The target was the UPF0235 protein E6Q90_09345, with the sequence: MRITVRAKPGAKRPRVRWHPAERQTDGSPSFAGGALRDGSLEVAVRARAVEGAANEAVRDAVAAALGVRRSAVTIVRGHTGRLKLVEVEGSDGQIGAALTRLAQGTDVGSPG

Its site comprised a set of strands, their neighbouring loops and one helical position, and offered several arginines alongside hydrophobic side chains.

The starting design was a helical minibinder of 77 residues: SPEELREAANERLWLNFLSLVIYVDSMHKAGKLTDETFRALDAELEGFARRIREAGMTEQEADALAEIERLRRLFAQ

Computed backbone of the complex, before any changes:
């Protein structure tokens, strides 16, 4: 499963929150004037944006929040930016359920 | 500030591209991606890649072109 991650390095309090997609009433993606709003995972980490440190912290936080091994989480695109394309290996049903829980404001404090 | 507005626009452009990639992947996995639909989405992806290039977003342009190629190969299978 691929998801968009919005990384927030240098955060005072670690946090993982799922922001669901905005969809039209027919279930299609909502985009007007070139603005497509899809779901994104907000990942706030204490690590500062210093080379690879924030990326490793992001991988750790995503793995812990989704209940998967670190090796199951890969940053595919956006290594130097805050908006990243991330691939998560595992059951789509399990990952989807975890994302639903994370939309309810659950903090990062659920490591495996 | 004008710099903050440019950065926000660039971030939105990149987010929209990534969201469209994820949407195409989802449609393909669900078996809902027809030839006609893929060609339309591919054209939209190319449009985003051109806007990314015009905005000077060099790393994102390289990533965008790589994702477009990946999706074309995926659909061809």
């Amino acid at each position: 499963m691929r998801i968009t991650v919005r990384a927030k390095p240098g955060a005072k309090r670690p946090r993982v929150r799922w922001h669901p997609a905005e969809r039209q009433t027919d279930g299609s993606p909502s985009f007007a004037g070139g603005a497509l709003r899809d779901g994104s995972l907000e990942v706030a980490v204490r690590a500062r944006a210093v080379e690879g440190a924030a990326n490793e912290a992001v991988r750790d936080a995503v793995a812990a929040a989704l209940g998967v091994r670190r090796s199951a989480v890969t940053i595919v695109r956006g290594h130097t930016g805050r908006l990243k394309l991330v691939e998560v290996e595992g059951s789509d049903g399990q990952i989807g359920a975890a994302l639903t829980r994370l939309a309810q404001g659950t903090d990062v404090g659920s490591p495996g | 500030s004008p710099e903050e507005l440019r950065e926000a626009a660039n971030e939105r452009l990149w987010l929209n591209f990534l969201s469209l990639v994820i949407y195409v992947d989802s449609m393909h996995k669900a078996g809902k991606l027809t030839d006609e639909t893929f060609r339309a989405l591919d054209a939209e992806l190319e449009g985003f890649a051109r806007r990314i290039r015009e905005a000077g977003m060099t790393e994102q342009e390289a990533d965008a072109l790589a994702e477009i190629e990946r999706l074309r190969r995926l659909f061809a299978q």

All structures and binding outcomes described here were computational estimates, and none was measured. Each candidate carried one substitution in the binder and was compared with the incumbent, the best design up to that point.

For binding, the candidate with E to P at position 11 was predicted to be severely impaired. E11, in the binder's first helix, had formed a salt bridge with target R6 and rested against target L83, whereas the variant could not be placed reliably. Proline lacks both the charge and a backbone amide hydrogen, so it may have disturbed the helix as well as removing the ion pair.

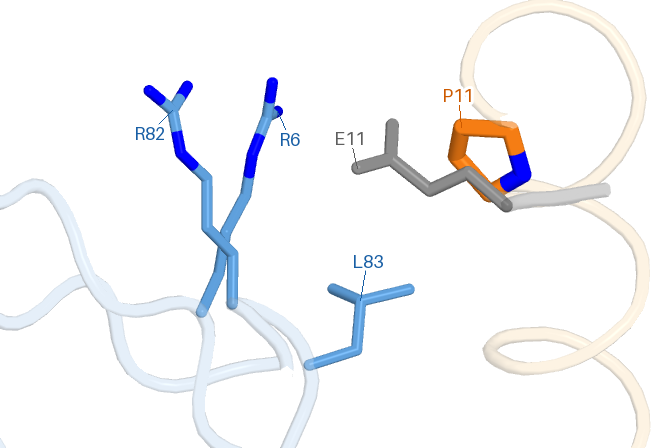
E to P at position 11 beside target R6, R82 and L83, with the old side chain in gray, the new one in orange and target residues in blue. Here and below, any dashes link polar atoms that lie close in one sampled model; the text goes by what most predictions agree on, which may be fewer bonds.

The computed verdict on E to M at position 67 was strongly detrimental. From the binder's third helix, E67 had made salt bridges with target R2 and R77 and lain against R77 and L85. No dependable binding mode emerged with methionine, which suggested that a long neutral side chain could not replace a carboxylate between two arginines.

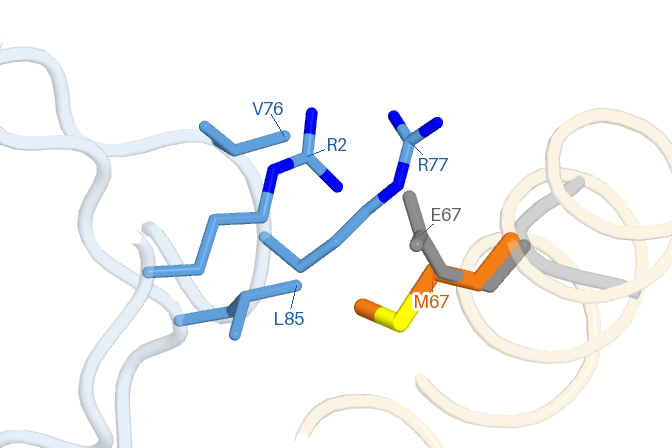
E to M at position 67, superposed on the earlier design's pose, with target R2, V76, R77 and L85.

The predicted effect of E to K at position 59 on binding was negative. Binder E59 had both touched and hydrogen-bonded to target T80, and lysine kept the contact without the bond. That loss was a plausible cause, as was added positive charge facing an arginine-rich site.

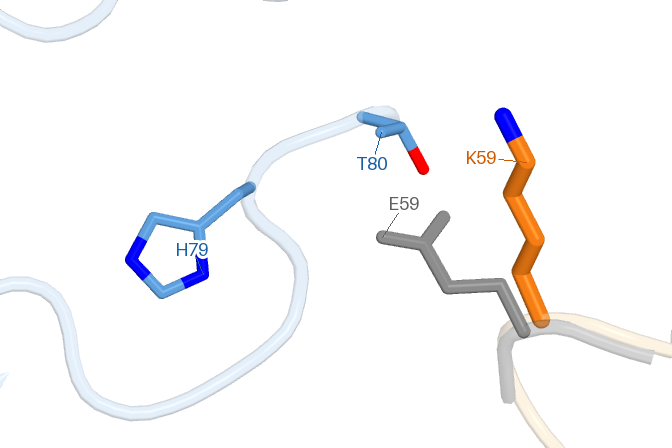
E to K at position 59, with target H79 and T80.

The binder bearing D to S at position 63 was expected to engage the target far less tightly than the incumbent. D63 had lain against target R77 and hydrogen-bonded to the backbone of target G78, while the serine variant had no well-defined placement. Although serine can form hydrogen bonds, it may have lacked the reach or charge needed here.

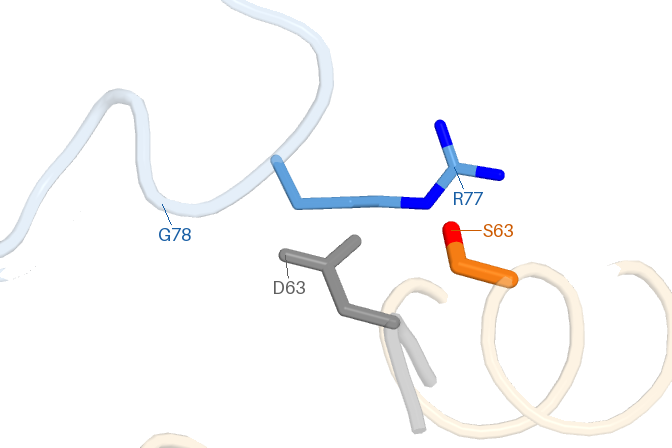
D to S at position 63, with target R77 and G78.

With I to S at position 22, the modelled affinity seemed about the same as the incumbent's. Isoleucine had nestled against target R2, I3 and L85; serine instead hydrogen-bonded to target T4 and touched D38. Elsewhere, binder L15 and L18 gained contacts with target L36 and T4, respectively, and binder N16 bonded to the backbone of target G33. Binder E11 lost its salt bridge, however, and binder D63 its hydrogen bond. Gains and losses may have cancelled, and I22 was retained.

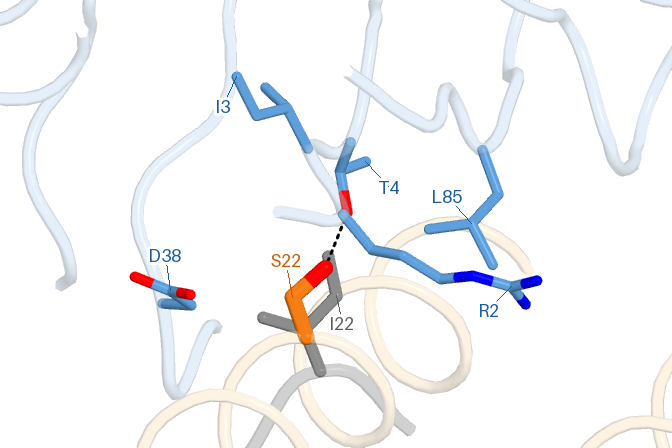
I to S at position 22, with target R2, I3, T4, D38 and L85.

The binder bearing D to S at position 25 underperformed the incumbent in the predictions. D25 had only grazed target R2, and serine made no persistent contact, while binder L18 lost its packing against target L85. This loosening, or a weaker electrostatic attraction to R2, could have accounted for the decline.

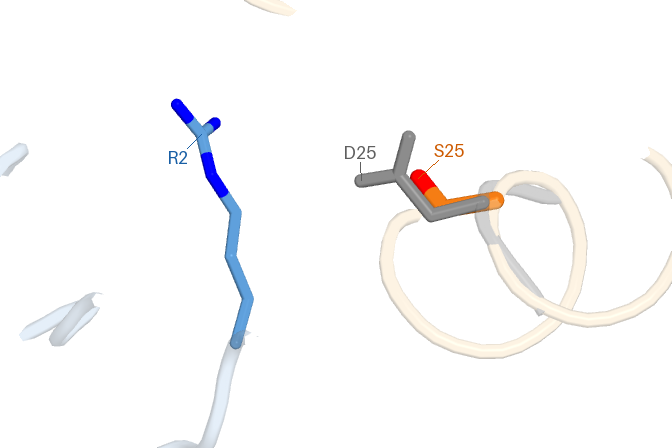
D to S at position 25, with target R2.

In terms of binding, the candidate with E to D at position 59 was predicted to be improved. Aspartate preserved both the hydrogen bond and the packing with target T80, and binder L20 gained a contact with target F31. Together with the lysine result, this suggested that an acid suited the position and that the shorter one let the binder seat more favorably. This candidate became the incumbent.

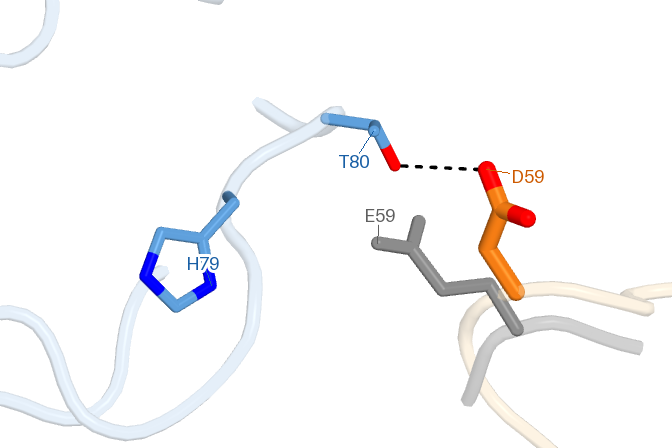
E to D at position 59, with target H79 and T80.

The substitution W to F at position 14 was computed to be beneficial. Tryptophan had covered target L83 and hydrogen-bonded to its backbone, whereas phenylalanine retained only the packing. The bond therefore appeared dispensable. The smaller ring may have fitted better, although the contacts alone did not explain the gain. F14 was carried forward with D59.

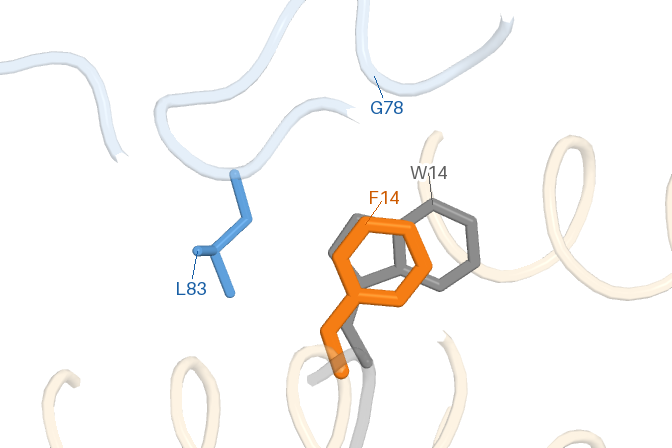
W to F at position 14, with target G78 and L83.

The modelled effect of L to A at position 18 on binding was strongly negative. In the incumbent, L18 made only light contact with target T4, L83, K84 and L85, yet the alanine variant yielded no reliable complex. Leucine may have filled space between the helix and the target strands that a methyl group left empty.

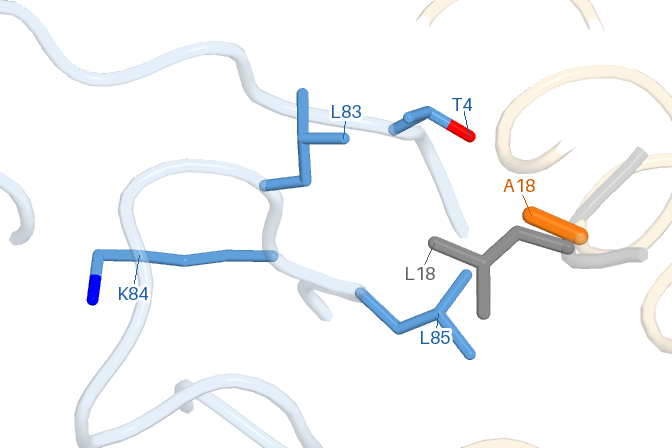
L to A at position 18, with target T4, L83, K84 and L85.

The binder bearing F to D at position 14 was predicted to hold the target much less tightly than the incumbent. The ring that had rested on target L83 was gone, and the binder's placement became uncertain. Both aromatic residues had supplied a nonpolar surface for that leucine, which a small, charged side chain presumably could not.

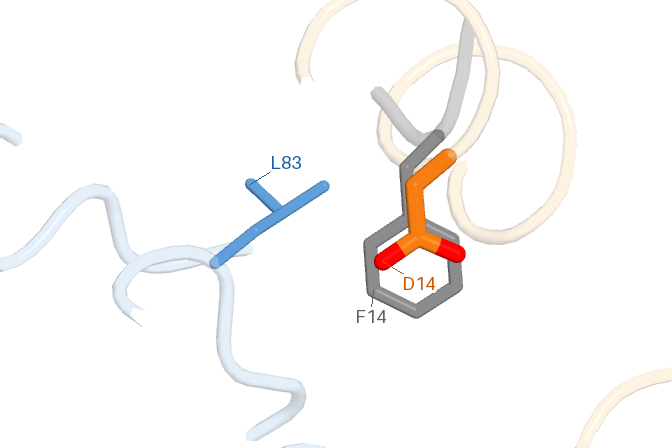
F to D at position 14, with target L83.

After Y to W at position 23, the computed affinity appeared essentially unchanged. Binder Y23 had touched target P29 in the starting design but had no stable partner in the incumbent. Tryptophan reached the target loop at G27, S28 and P29, yet these added contacts seemed to contribute little, and the substitution was not kept.

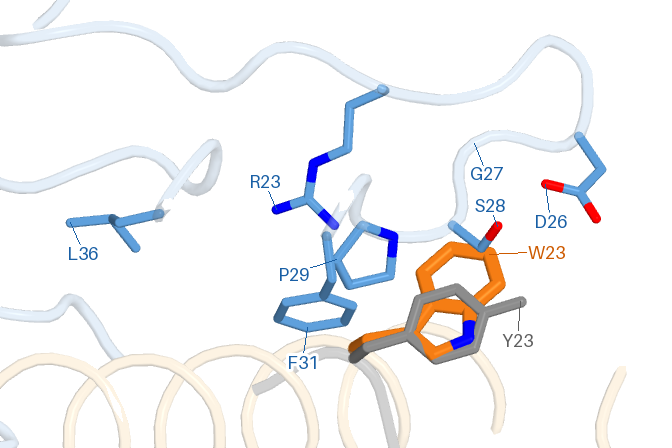
Y to W at position 23, with nearby target residues including G27, S28 and P29.

The binder bearing L to Y at position 18 fell far short of the incumbent in predicted binding. Where leucine had brushed the target strands, tyrosine pressed against target R77 and L85. Binder F14 gained a contact with target K84, but binder E67 lost its contact with L85. The larger ring may have crowded the region around E67; given the alanine result, position 18 appeared to favor intermediate size.

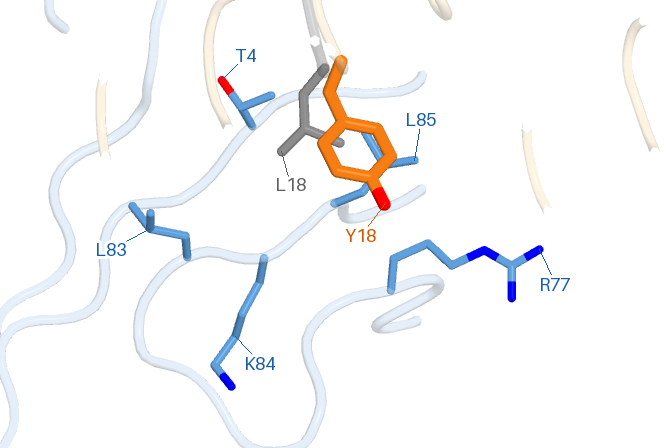
L to Y at position 18, with target T4, R77, L83, K84 and L85.

Binding of the candidate with Y to V at position 23 was modelled as impaired. Tyrosine had lacked a lasting contact, and valine only skimmed target L36 and D38, so the interface offered no clear explanation. One possibility was that β-branched valine supported the helix less well than either aromatic residue.

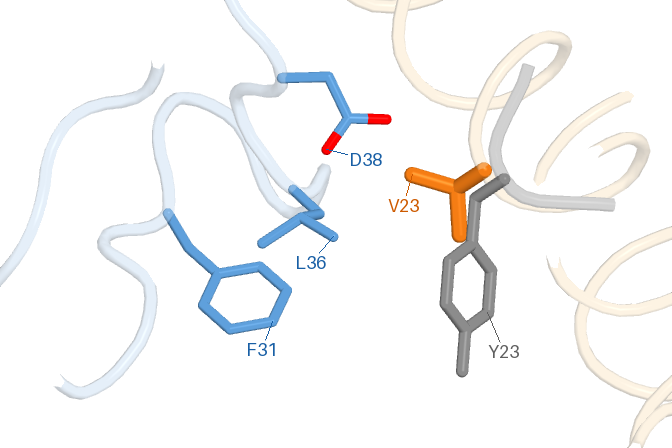
Y to V at position 23, with target F31, L36 and D38.

The predicted verdict on L to Y at position 20 was inconsequential. Tyrosine maintained leucine's contact with target F31 and added one with target L36. Either side chain apparently sufficed for this hydrophobic part of the loop, and L20 stayed in the incumbent.

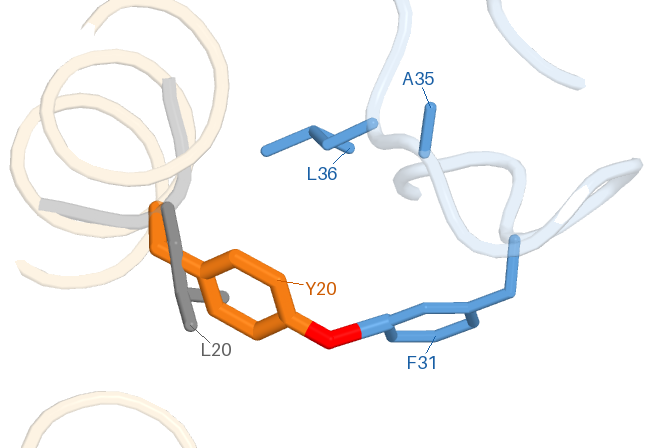
L to Y at position 20, with target F31, A35 and L36.

The computed effect of L to K at position 15 on binding was positive. Leucine had leaned on target T4 in the incumbent, whereas lysine hydrogen-bonded to the backbone of target D38. A long, flexible side chain ending in a donor probably suited these polar surroundings better. K15 joined F14 and D59 in the new incumbent.

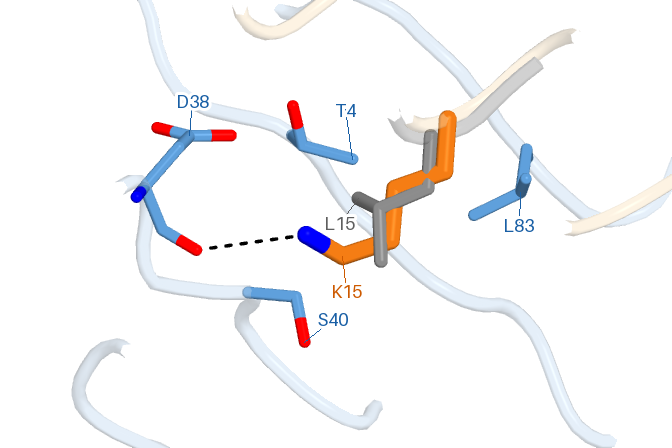
L to K at position 15, with target T4, D38, S40 and L83.

The binder bearing N to D at position 16 was expected to engage the target about as tightly as the incumbent. Asparagine had lain against target F31, while aspartate had no consistent contact. Binder E11 gained a salt bridge with target R82, which may have offset the loss. N16 was retained.

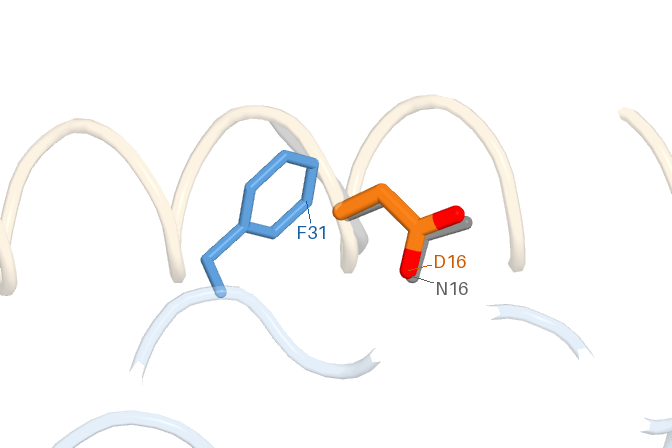
N to D at position 16, with target F31.

With D to L at position 63, the predicted affinity appeared far lower than the incumbent's. Aspartate had still contacted target R77 and bonded to the backbone of G78, and no trustworthy arrangement was obtained with leucine. Because a small polar residue and a hydrophobic one had both fared poorly, the carboxylate itself was probably important.

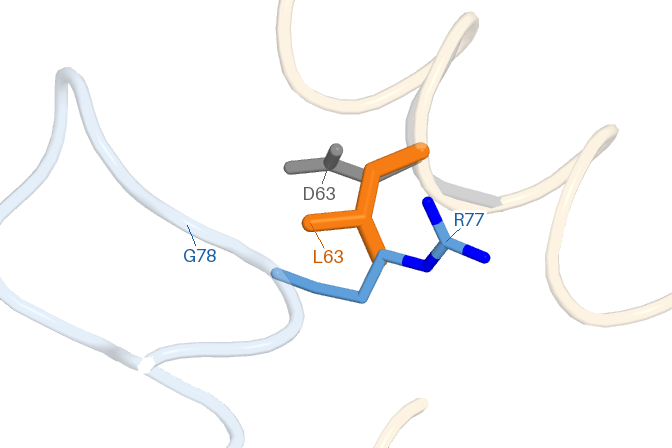
D to L at position 63, superposed on the earlier design's pose, with target R77 and G78.

The best design overall combined W to F at position 14, L to K at position 15 and E to D at position 59. It was predicted to bind far better than the starting design, and its interface was modelled with confidence.

Its sequence was: SPEELREAANERLFKNFLSLVIYVDSMHKAGKLTDETFRALDAELEGFARRIREAGMTDQEADALAEIERLRRLFAQ

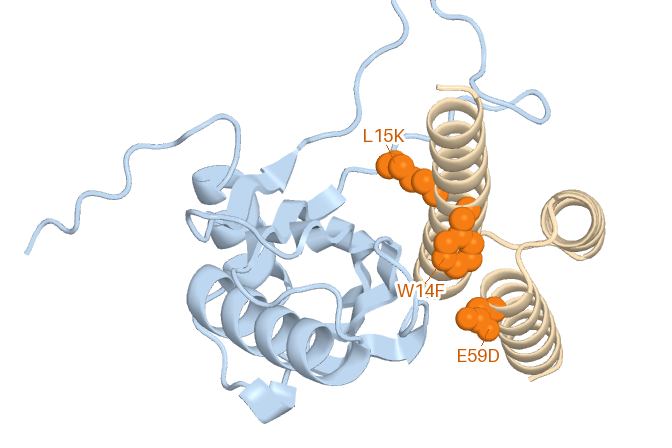
The whole final complex, with the target in pale blue, the binder in pale orange and the side chains that differed from the start as orange spheres.

Taken together, the predictions favored acidic binder residues facing the target's arginines and the loop beside R77. E11 paired with target R6, E67 with target R2 and R77, and D63 with target R77 and the G78 backbone. Every replacement tried at these positions was very costly, although the proline at position 11 left charge and helix disruption unseparated. At position 59, opposite target T80, aspartate was preferred to glutamate, and glutamate to lysine. Binder K29 formed a salt bridge with target D92, and binder R70 lay near the like charge of target R2, but neither was varied.

Along the first helix, the predictions favored an aromatic residue at position 14 over target L83, preferably phenylalanine, a medium-sized hydrophobic residue at position 18 over target L85, and lysine at position 15 within reach of the target D38 backbone. Binder positions 16, 20 and 22 each tolerated the one alternative tried, and extra loop contacts from larger side chains at positions 20 and 23 brought no predicted gain. The changes to avoid were removal of the interface acids, including the peripheral D25, proline at position 11, aspartate at 14, a much smaller or larger side chain at 18, and valine at 23.